The target was the LytR/CpsA/Psr regulator C-terminal domain-containing protein from Micrococcus.

Target sequence: MRGTHVTVYNATRSQGLAASYAQRLTSAGYTSVDAKNWSGYGIQSSTVLYNGSANKAAAEAVGKELGFPVMQTPNLQVNGVAVVVTG

Starting antibody Fv (heavy chain HC and light chain LC, each numbered sequentially): VH: QVQLQQSGPELVRPGVSVKISCKGSGYTFTKDTMHWVKQSHAESLEWIGVIEPALNMANYNQKFKDKATMTVDISSSTAYLELARLTSEDSAIYYCARETDDYWAFDYWGQGTLVTVSS VL: DIVMTQTPKFLLVSAGDKVTITCKASQSVGKNLTWYQQKPGQSPKLLIYYTSKRYAGVPDRFTGSGYGTDFTFTISTVQAEDLAVYFCQQTRQDPYTFGGGTKVEIK

All structures and statements about binding here came from computation, and none from measurement.

## Round 1: LC Y50T

LC Y50, in CDR-L2, packed against target Q15. Replacing it with threonine left predicted affinity about the same, and the starting design remained the baseline.

The threonine hydrogen-bonded to Q15, while HC Y103 lost its contacts with that residue and LC Y96 lost its hydrogen bond to target S39. The ring seemed dispensable, perhaps because a small polar group could also engage the glutamine.

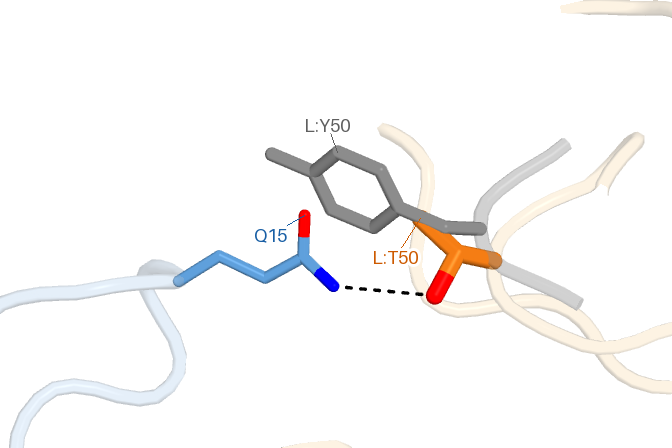
LC Y50T beside target Q15, with the old side chain in gray, the new one in orange and target residues in blue. Each close-up shows one of several predicted models, with close polar atoms joined by dashes; the text follows the consensus of the predictions, so the two can differ.

## Round 2: HC E52D

HC E52, in CDR-H2, formed a salt bridge with target K36 and lay against target Y9 and W38. With aspartate there, the modelled interaction got stronger, and this design became the baseline.

D52 kept the same partners. Elsewhere, HC E99 packed against target N37, HC W104 reached target T12 and LC K53 hydrogen-bonded to target Q15, while HC L55 and Y103 lost contact with target L76 and Q15, respectively. The shorter acid may have held the salt bridge with less strain, though the contacts alone did not explain the gain.

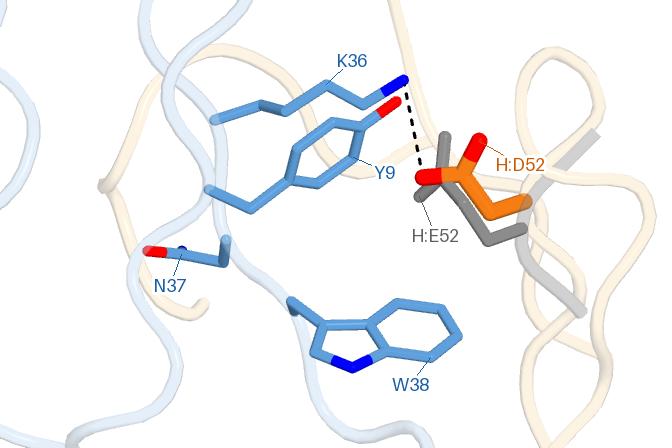
HC E52D with target Y9, K36, N37 and W38.

## Round 3: HC D52E + LC R92K + LC D94E

This round restored glutamate at HC 52, opposite target K36, and changed two CDR-L3 residues. LC R92 had packed against target R13 and hydrogen-bonded to it through its own backbone, and LC D94 had formed a salt bridge with it.

Predicted affinity fell, so the baseline stood. No reliable pose emerged, even though every charge was conserved. Undoing the previous gain probably contributed, and the effect of the LC swaps could not be separated out.

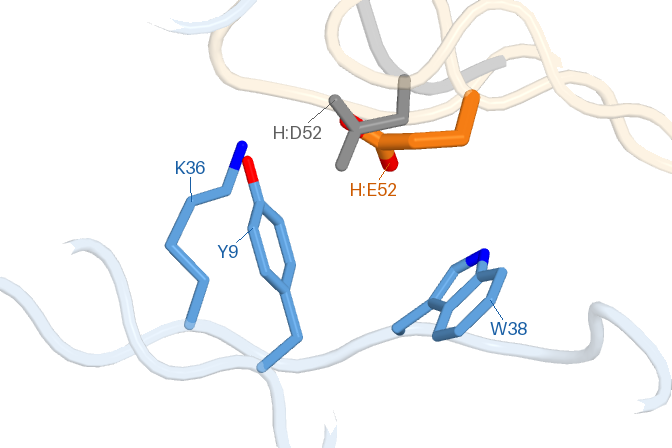
HC D52E with target Y9, K36 and W38.

## Round 4: HC D52R

Arginine replaced the aspartate that paired with target K36 beside Y9 and W38. The modelled interaction became much weaker, and the swap was dropped.

The model could not place the antibody with confidence. A long, positive side chain would remove the salt bridge and probably repel the lysine.

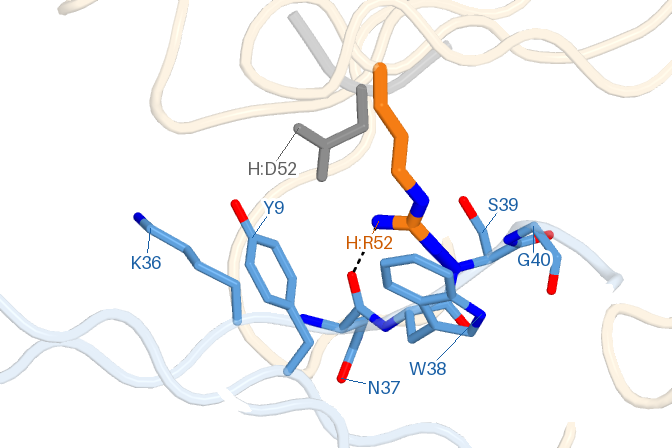
HC D52R with target Y9 and K36 through G40.

## Round 5: HC E99D

HC E99, in CDR-H3, hydrogen-bonded to target N37 and packed against it. Shortening it to aspartate made no appreciable difference to predicted affinity, and E99 stayed.

D99 kept the hydrogen bond but not the packing. HC W104 gained a hydrogen bond to N37 and lost contact with target T12. Either acid apparently suited the asparagine's amide.

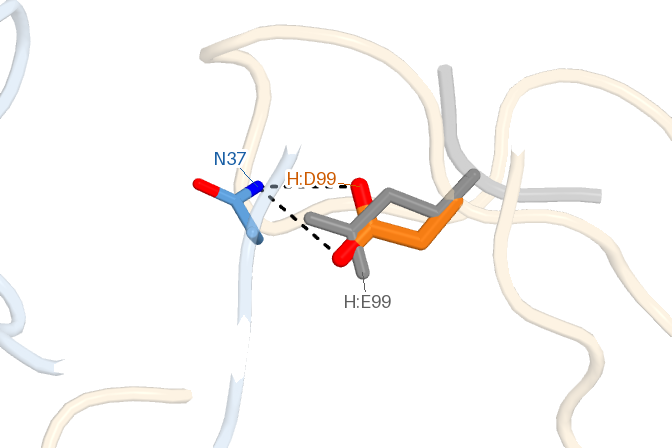
HC E99D beside target N37.

## Round 6: LC Y50R

The tyrosine resting against target Q15 was changed to arginine. This lowered predicted affinity, and the baseline kept Y50.

The pose was too uncertain to read. Since threonine had been tolerated, the cost more likely came from arginine's charge or length than from losing the ring.

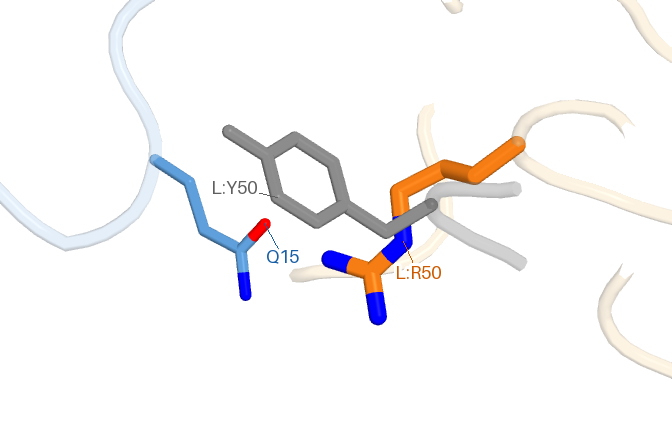
LC Y50R beside target Q15.

## Round 7: HC D52Y

Tyrosine took the place of HC D52, the partner of target K36 and neighbor of Y9 and W38. Predicted affinity dropped sharply, and D52 was retained.

No dependable pose was found. The nearby aromatics might seem to invite another ring, but tyrosine could not supply the negative charge and may have crowded the site.

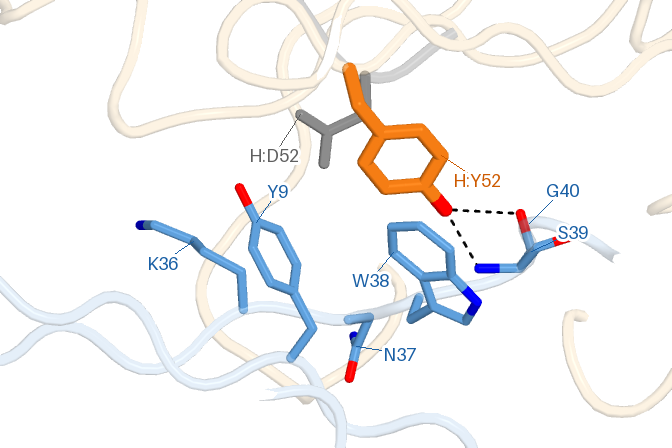
HC D52Y with target Y9 and K36 through G40.

## Round 8: HC T33K

HC T33, in CDR-H1, only grazed target K36 and N37. With lysine in its place, the modelled interaction held steady, and the swap was not carried forward.

K33 packed against N37 and hydrogen-bonded to its backbone and to target S39. HC L55 regained target L76, but HC E99 lost its packing on N37 and HC W104 its contact with target T12. Those losses, or the cost of confining a flexible, charged side chain, may have offset the new bonds.

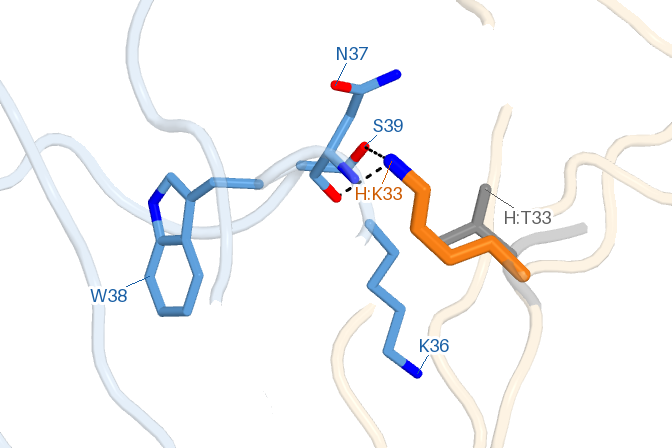
HC T33K with target K36, N37, W38 and S39.

## Round 9: HC W104D

HC W104, in CDR-H3, lay against target T12, R13 and N37. Aspartate here made the modelled interaction far weaker, leaving the baseline unchanged.

The complex had no trustworthy pose. Any attraction to R13 apparently could not replace the broad packing surface of the indole ring.

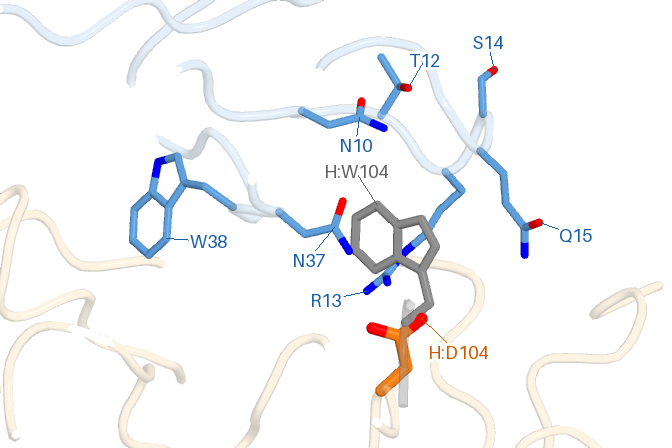
HC W104D with target N10, T12 through Q15, N37 and W38.

## Round 10: HC D52Y + HC D102T + HC W104V

These swaps replaced the salt-bridge partner of target K36, the CDR-H3 aspartate hydrogen-bonded to the backbone of target G16, and the tryptophan against target T12, R13 and N37.

A steep fall in predicted affinity followed, and none was kept. The binding mode was unresolved. D52Y had been very costly alone, so the result said little about D102T or W104V.

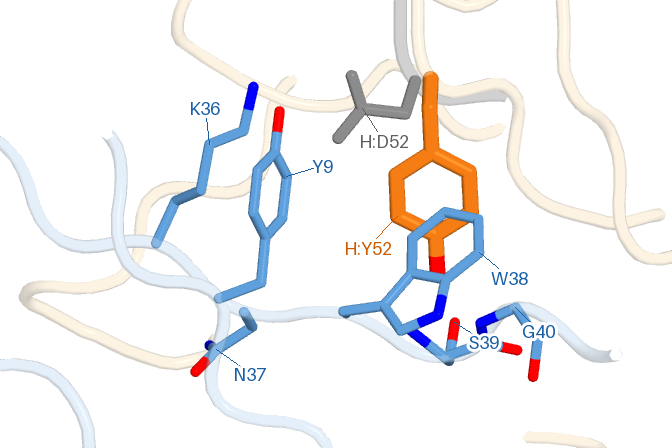
HC D52Y, laid onto the baseline's pose, with target Y9 and K36 through G40.

## Round 11: HC N59Y

HC N59, in CDR-H2, hydrogen-bonded to the backbone of target S39 and packed against G40. Predicted affinity was essentially unmoved by tyrosine, so N59 stayed.

Y59 merely brushed target S39 and Y41, while HC L55 picked up target L76 and LC K53 packed against target Q15. The lost hydrogen bond seemed to matter little.

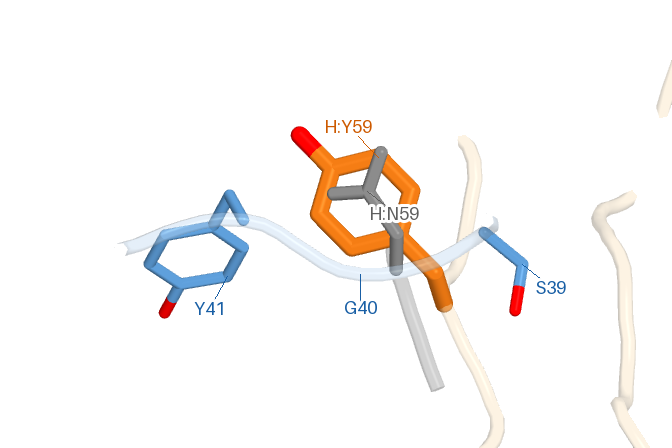
HC N59Y with target S39, G40 and Y41.

## Round 12: HC W104Q

Glutamine was tried in place of the tryptophan covering target T12, R13 and N37. The modelled interaction weakened, and the swap was discarded.

The pose was uncertain, but the predicted loss was smaller than with aspartate. A longer, neutral side chain may have preserved some of the packing.

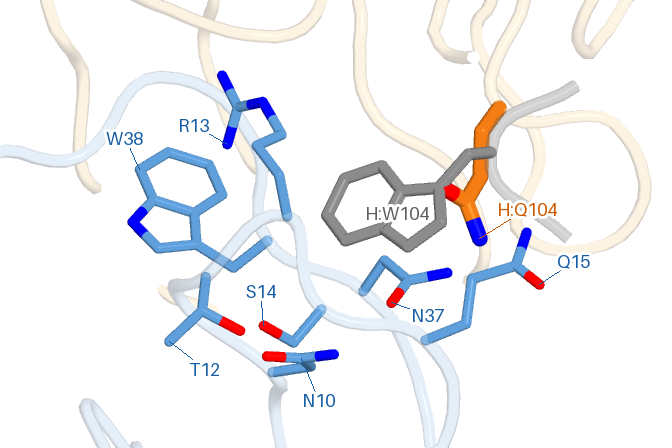
HC W104Q with target N10, T12 through Q15, N37 and W38.

## Round 13: HC E99Y

The glutamate hydrogen-bonded to target N37 became tyrosine. Predicted affinity fell a long way, and the baseline kept E99.

No convincing pose was obtained. Given that aspartate had been tolerated, the site probably needed an acid, lacked room for a ring, or both.

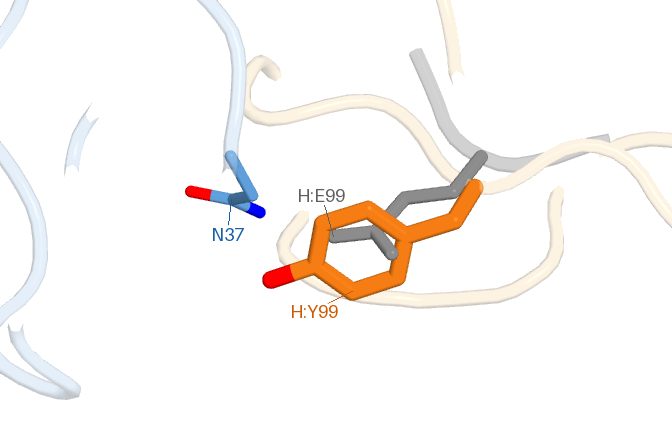
HC E99Y, laid onto the baseline's pose, beside target N37.

## Round 14: HC W104S

Serine replaced HC W104, which packed against target T12, R13 and N37. The result was a much weaker modelled interaction, and the tryptophan stayed.

The model did not settle on a pose. Like aspartate, serine was probably too small to fill the space the ring had occupied.

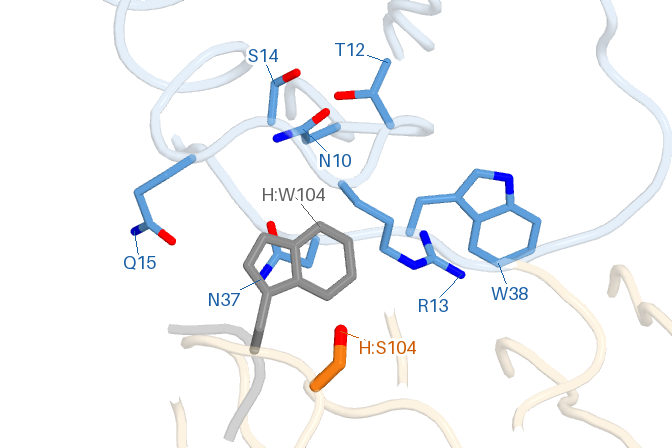
HC W104S with target N10, T12 through Q15, N37 and W38.

## Round 15: HC D102E

HC D102 hydrogen-bonded to the backbone of target G16, just ahead of a helix. Lengthening it to glutamate raised predicted affinity greatly, and this design became the baseline.

E102 hydrogen-bonded to target N10 and the backbone of L17, A18 and A19, and packed against N10, G16, A18, K36 and N37. The first turn of a helix has unpaired backbone NH groups and a partial positive charge, so the extra methylene probably let the carboxylate reach in and cap it.

Nearby, HC W104 traded target T12 for S14 and Q15, and HC L55 regained target L76. HC T30 lost a backbone hydrogen bond to K36, and HC E99 its packing on N37.

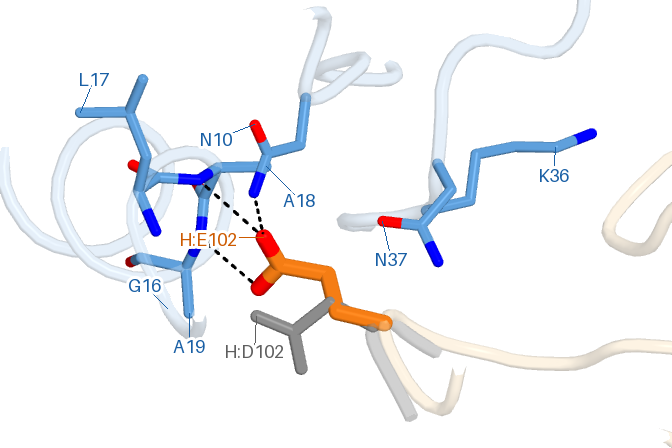
HC D102E with target N10, G16 through A19, K36 and N37.

## Round 16: HC T33N + HC L55F + LC N32L

HC T33 made only glancing contact with target K36 and S39, as did LC N32, in CDR-L1, with target R13. HC L55, in CDR-H2, packed against target Y9, W38 and L76. With the swaps combined, predicted affinity rose, and all were kept.

N33 hydrogen-bonded to K36 and the backbone of target N37, and L32 packed against R13. F55 kept the leucine's partners and added target L49, N75 and A82, plausibly filling a largely hydrophobic patch more fully. HC D52 lost contact with Y9, and HC N56 with target Q77. No swap was tried alone, so the gain could not be assigned to any one.

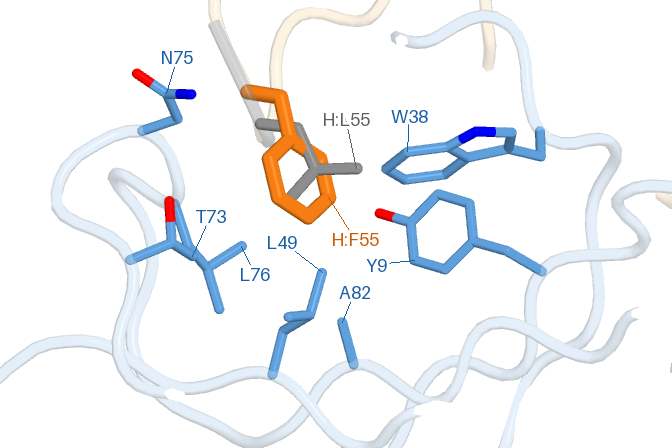
HC L55F with target Y9, W38, L49, T73, N75, L76 and A82.

## What the predictions favored

The best design carried HC T33N + HC E52D + HC L55F + HC D102E + LC N32L. Its predicted affinity was far above that of the start, and its interface was modelled with confidence.

Final sequence: VH: QVQLQQSGPELVRPGVSVKISCKGSGYTFTKDNMHWVKQSHAESLEWIGVIDPAFNMANYNQKFKDKATMTVDISSSTAYLELARLTSEDSAIYYCARETDEYWAFDYWGQGTLVTVSS VL: DIVMTQTPKFLLVSAGDKVTITCKASQSVGKLLTWYQQKPGQSPKLLIYYTSKRYAGVPDRFTGSGYGTDFTFTISTVQAEDLAVYFCQQTRQDPYTFGGGTKVEIK

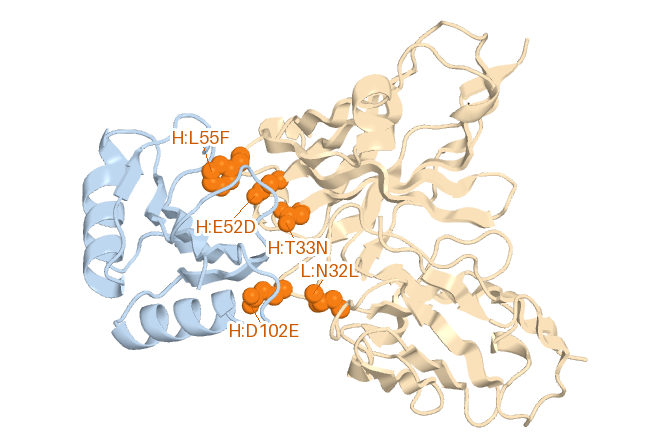
The final complex, with the target in pale blue, the binder in pale orange and side chains that differ from the start as orange spheres.

The predictions favored well-placed acids of suitable length: glutamate at HC 102 to reach the target helix at L17 to A19, aspartate at HC 52 against target K36, and either acid at HC 99 beside target N37. They also favored tryptophan at HC 104, against target R13 and N37.

With support only as a set, they favored phenylalanine at HC 55 in the patch around target Y9, W38 and L76, asparagine at HC 33 and leucine at LC 32. LC T91, R92 and D94 held target R13, and the backbone of HC P53 and A54 held target Q77, though none was tested alone.

The changes to avoid, by these predictions, were arginine or tyrosine at HC 52, tyrosine at HC 99, smaller polar residues at HC 104 and arginine at LC 50.